# Side-chain substitutions in a minibinder against dTDP-4-dehydrorhamnose reductase

The binder covers a surface of a Bacteroidota dTDP-4-dehydrorhamnose reductase formed by an exposed strand, a neighbouring helix and the loops around them. A strand of the 72-residue binder pairs with the target's strand, while its helix lies against the target's helix. All structures and binding outcomes here are computational estimates, and none has been measured.

Target sequence: MFMVNQSYKGEKEILSNLDKYFIFRTSWLYSEYGNNFMKTMLRLAETRNKISIVSDQIGTPTYAKDLAEVILQVILERNNFYGIYHYSNEGVASWYDFAKAIFELENLEVKTTPPIKSEAYTTLAKRPVFSVFDKMKIKKSFSIEIPFWRDSLKVAVANIKL

Starting design: MTRRFILNLPIESSPGRRADIVVDVDGDDTTVTVQLIDENGDDGPLNVPRAEIAEILDDVHRLLMATPEDVQ

Folding the sequences together gives this model.
């Protein structure tokens, strides 16, 4: 739902000027803008007091404003470290953890339960549901510090009300 | 569907020269490509007034989250 399986498929023309490109791969992107998991959870909470959320898919929520700040820094510094980078916030979370943190920050009393049996069906493909990025390259290349996902979520939730 | 944002910014060390920066976000919102276009290969920093930094940041942030209906 919020995961992309094939980030590099299809766009060979991007590579025609390889020494002048930065490519940022991200996942679990959310914001106060647009449609995304945070907005979906808040919308569902308006009419539901129980929501079942997968707890066996592990990744890192990524606040889009934090990625935008990195992109801006790359534009302004114009260093020559062209290439492909992976970006997310720091930490690890299931979708369940992400939803629970959203509800806690908004003081919403929504009972969240992980699905018990859907896990068995989804794991028949023998895939570990662990999509946490290795972010060492982007940190070293641009000397950035990456916020912990819960800290960024506090900012995102606060920005909804503005 | 790819969404695009283009900046044209002056180069700090070379007054009168400008660079184009093209930011593309793929339709799945998982890949962002930033291309720097400078015909002279000038790698110097860009000159952006402090007052414009917040606006540019917000524009990029909105681009990352825009849907196809939000882009003209």

Each step modifies the best design so far, the parent sequence, and is compared with it. Substitutions always refer to the binder.

1. For D43A with L46F, the predicted change in binding is a large decrease. Both lie in a binder loop. Ala43 forfeits the salt bridge to target Lys20, while Phe46 keeps target Ile75 but exchanges Arg78 for Leu76. The lost charge pair or the bulkier ring could be responsible.

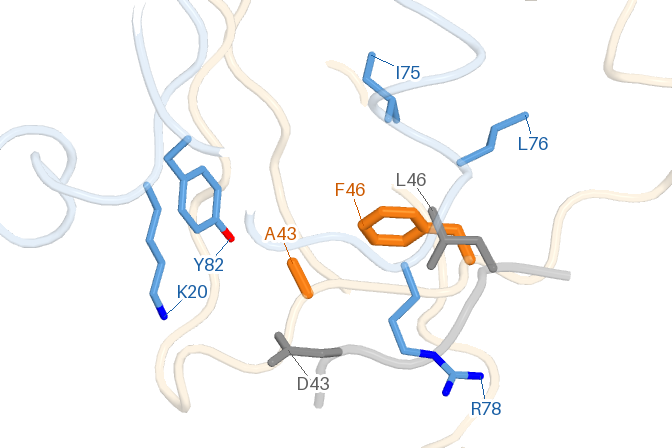
D43A and L46F near target Lys20, Ile75, Leu76 and Arg78, with old side chains gray, new ones orange and target residues blue. In every panel, a dashed line is a polar contact in that particular model; the text counts only contacts that most of the models share.

2. Following V34Y and D58W, predicted binding is greatly reduced. In the parent, strand residue Val34 rests against target Phe22, Phe24 and Ile71, and helix residue Asp58 hydrogen-bonds to target Tyr33. The variant cannot be placed reliably, so crowding by the new rings is only a conjecture.

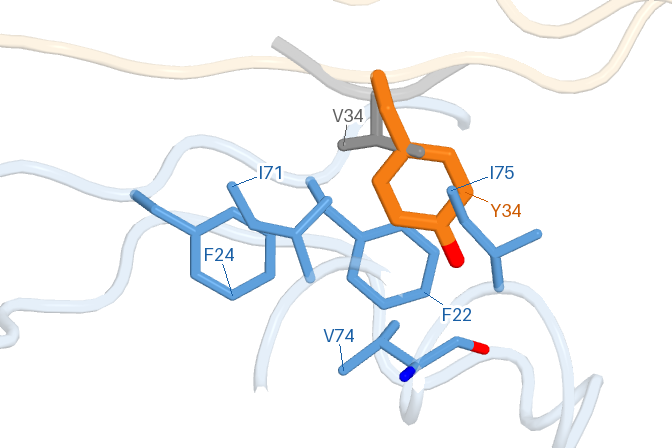
V34Y beside target Phe22, Phe24 and Ile71.

3. The E12R, V60I variant looks, in the model, like a better binder than its parent. In the binder helix, Ile60 retains target Ala68 and Ile71 and also reaches Leu72, plausibly filling this hydrophobic patch more fully. Loop position 12 has no lasting contact before or after, though a charge effect is possible. Both substitutions are carried forward.

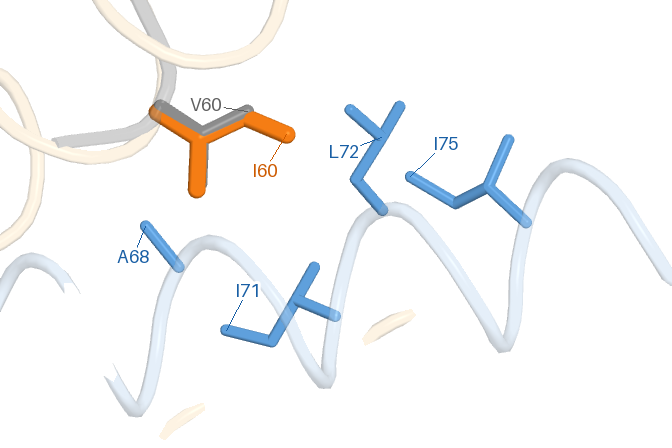
V60I among target Ala68, Ile71, Leu72 and Ile75.

4. If the parent receives G44D and L64W, it is expected to bind much less strongly. Asp44 preserves the loop's backbone hydrogen bond to target Arg78. On the helix, Trp64 adds target Leu29 to the leucine's partners, Ala64, Leu67 and Ala68. However, binder Val34 and Leu36 leave target Phe22, and binder Ile60 leaves Ile71, suggesting that the indole disturbs nearby packing.

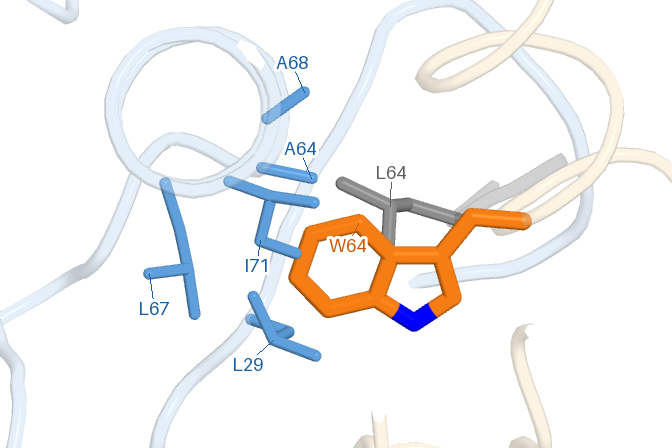
L64W beside target Leu29, Ala64, Leu67 and Ala68.

5. Carrying D43A and P45L, the binder is severely impaired in predicted binding. Its loop loses the salt bridges from Asp43 to target Lys20 and Arg78, along with Pro45's marginal contact with Arg78. The binder adopts a different pose, perhaps because the loop lacks both its charged anchor and proline's rigidity.

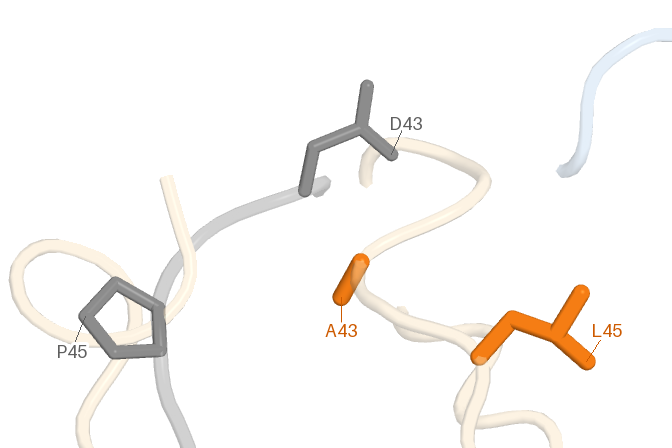
D43A and P45L, with the old binder laid onto the new pose and no target residue close enough to draw.

6. D42T with P45F gives a large predicted decrease in binding. The backbone hydrogen bond from binder position 42 to target Arg78 disappears, neither new residue holds a contact, and the binder again docks differently. The loop's own shape may matter for presenting it to Arg78.

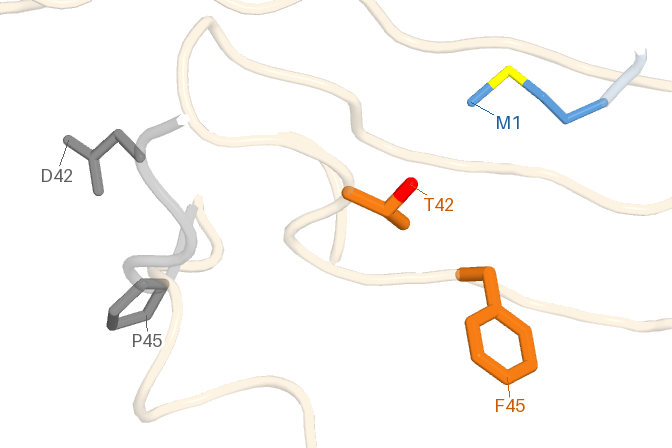
D42T and P45F near target Met1, with the old binder laid onto the new pose.

7. After V34K and D38Y, modelled binding is much weaker. Lys34 gives up valine's nonpolar contacts, and its backbone pairs with target Phe24 instead of Phe22, so the strand slips in register. Tyr38 meets Phe22 but loses the salt bridge to target Arg78. Putting charge at a hydrophobic site and removing it from a charged one could both be costly.

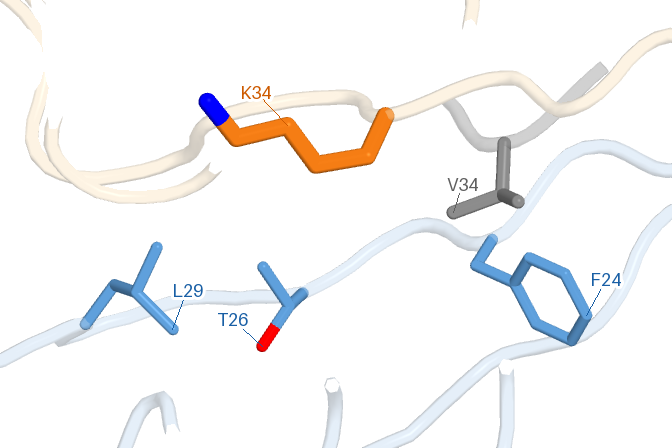
V34K near target Phe24, Thr26 and Leu29, with the old binder laid onto the new pose.

8. The V32Q, H61P variant appears computationally about as good a binder as its parent. The strand slides, and Gln32 leaves target Phe24 and Ile71 to pair with Thr26 and hydrogen-bond to the Leu29 backbone. In the helix, Pro61 loses histidine's hydrogen bond to target Ser31 but remains against Tyr33, Ala64 and Lys65. The new contacts may offset the losses, and the parent is retained.

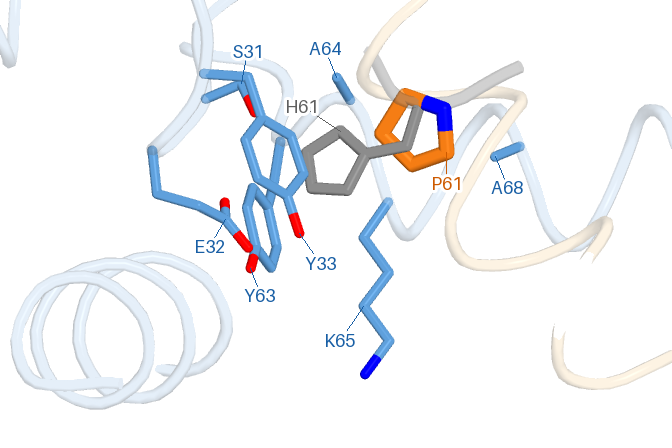
H61P near target Ser31, Tyr33, Ala64 and Lys65.

9. With D43Q and H61F, the binder is expected to bind far less strongly. Neutral Gln43 only grazes target Arg78 and forms no salt bridge. Phe61 occupies roughly histidine's site but cannot hydrogen-bond to target Ser31. The pose shifts and binder Asp58 releases target Tyr33, so polar anchoring seems weakened in both loop and helix.

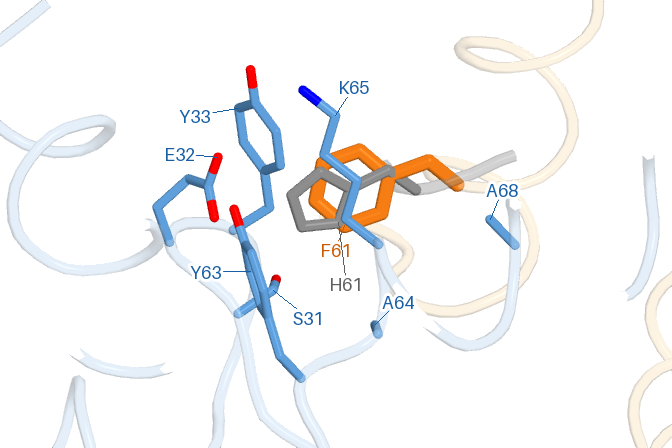
H61F beside target Ser31, Glu32, Tyr33 and Lys65.

10. Bearing Q35W and H61S, the binder is impaired in predicted binding. On the strand, Trp35 keeps target Tyr21 and adds Ile14. The small Ser61 retains only target Tyr33, losing Ser31, Tyr63, Ala64 and Lys65, and binder Arg62 loses its hydrogen bond to Tyr33. The vacated space probably costs more than the tryptophan supplies.

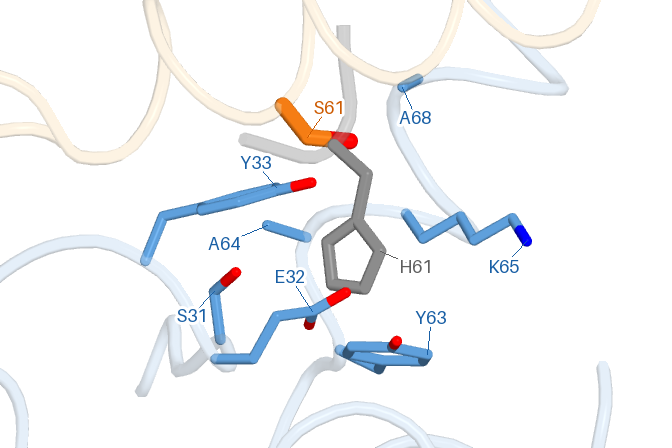
H61S near target Ser31, Tyr33, Tyr63, Ala64 and Lys65.

11. For D38E with R62F, the computed change in binding is a decrease. The longer Glu38 forms salt bridges with target Lys20 as well as Arg78. On the helix, Phe62 still lies against target Tyr33 but lacks arginine's hydrogen bond to it, which is the more evident liability.

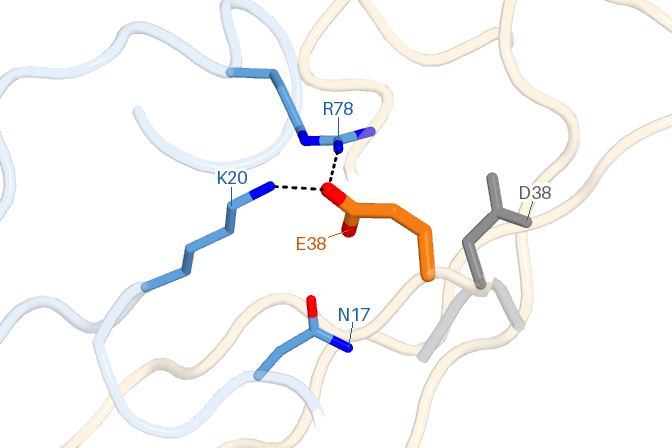
D38E with target Asn17, Lys20 and Arg78.

12. Following L36K and I60L, predicted binding is greatly enhanced. Lys36, on the strand, gives up backbone pairing with target Lys20 but keeps Phe22, touches Ile75 and hydrogen-bonds to the backbone of Val74 and Glu77. Lysine plausibly suits this site because its aliphatic stem covers nonpolar residues while its amine reaches carbonyls at the end of the target helix. Leu60 adds target Ile75 to Ala68, Ile71 and Leu72. As the pose shifts, binder Ala19 also meets Ile75, and binder Asp28 bonds to target Ser27 and Trp28. The substitutions cannot be credited separately, and both enter the parent sequence.

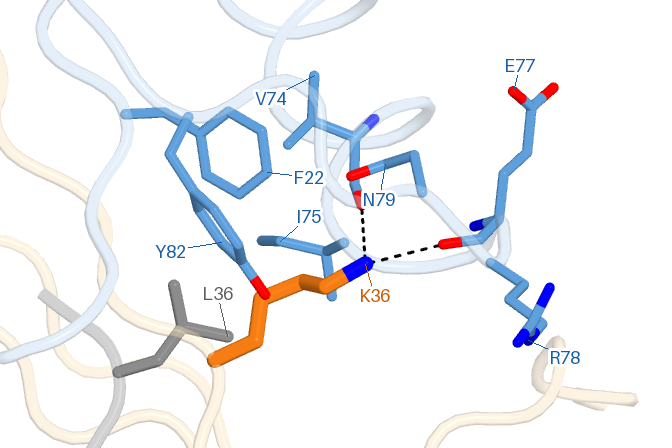
L36K among target Phe22, Val74, Ile75 and Glu77.

13. The R62Y, L64A variant is modelled as a far poorer binder than this new parent. Tyr62 touches target Tyr33 without hydrogen-bonding to it. Binder Ala64 loses target Leu67 and Ala68 and only brushes Leu29 and Ala64, probably leaving a gap between the helices. The pose shifts, and binder Lys36 leaves target Phe22.

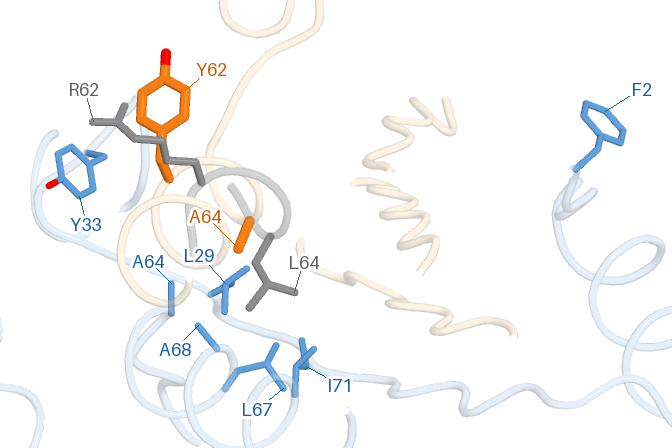
L64A and R62Y near target Leu29, Tyr33, Ala64, Leu67 and Ala68.

14. If A19S and R62Q are introduced, the binder is predicted to bind much less strongly. Polar Ser19, on the binder's second strand, loses the hydrophobic contact with target Ile75. Gln62 stays against target Tyr33 but, like phenylalanine and tyrosine, makes no hydrogen bond to it. The binder shifts, and its Asp28 loses target Ser27, Trp28 and Trp95.

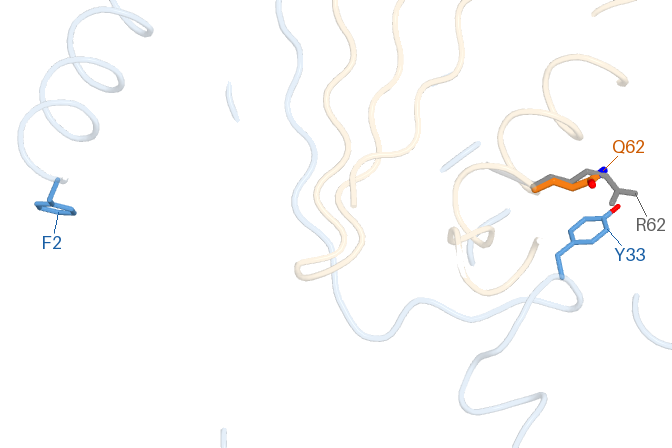
R62Q with target Phe2 and Tyr33.

15. Carrying R4H and L64M, the binder has poorer predicted binding. His4, on the first strand, loses arginine's contact with target Glu11. Met64 keeps leucine's partners, yet binder Leu46 and Leu60 lose target Ile75, and binder Val32 its side-chain contact with Phe24. Methionine may fit less snugly, although the lost arginine could equally matter.

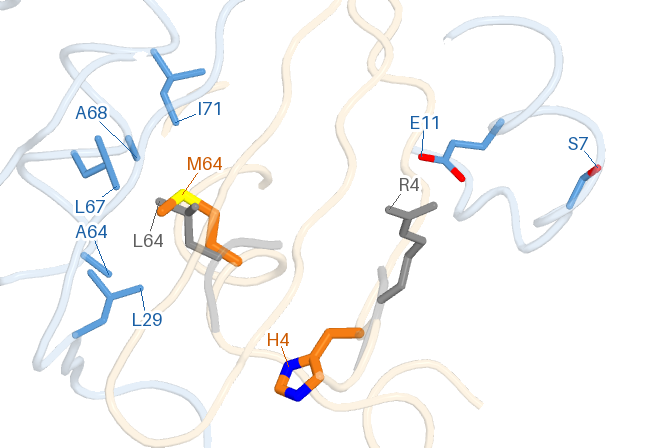
L64M and R4H near target Glu11, Ala64, Leu67 and Ala68.

16. R4Q with R12M produces a predicted decrease in binding. Gln4 loses target Glu11 and merely skims Gln6, while position 12 remains without a lasting contact. Binder Val32, Leu46 and Val48 lose packing against target Phe24, Ile75 and Leu76, respectively. Removing positive charge may contribute, but the local contacts do not explain these distant losses.

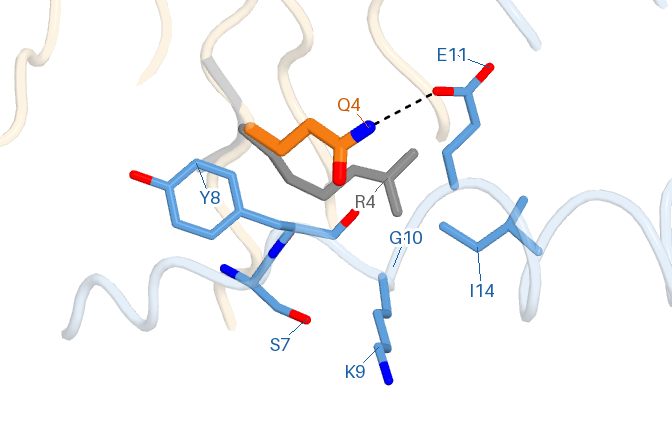
R4Q near target Ser7, Tyr8, Glu11 and Ile14.

The best design is that of step 12, which differs from the start by E12R, L36K and V60L. It is predicted to bind far better than the starting design, with a confidently modelled interface.

Final design: MTRRFILNLPIRSSPGRRADIVVDVDGDDTTVTVQKIDENGDDGPLNVPRAEIAEILDDLHRLLMATPEDVQ

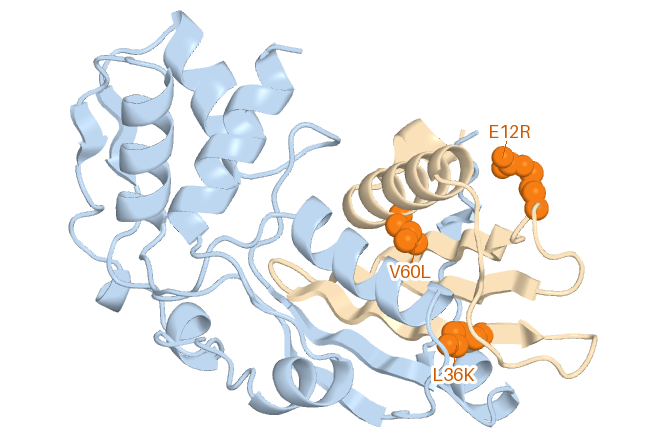
The final complex, with the target pale blue, the binder pale orange and side chains that differ from the start as orange spheres.

Because substitutions come in pairs, preferences at single positions remain inferences. The predictions favor a binder strand whose residues 30, 32 and 34 pair with target Thr26, Phe24 and Phe22, with valine at 34 and lysine at 36 to reach the end of the target helix. Against that helix they favor aliphatic side chains, particularly binder Leu60 and Leu64, supported by Ala19 and Leu46 at target Ile75. Around this core they favor polar partners: binder Asp43 for target Arg78, His61 for Ser31, Asp58 and Arg62 for Tyr33, and Arg4 near Glu11. They disfavor designs that put bulky or charged residues at 34, replace leucine at 64, neutralize Asp43, remove Arg62's hydrogen bond or rework the loop from 42 to 46.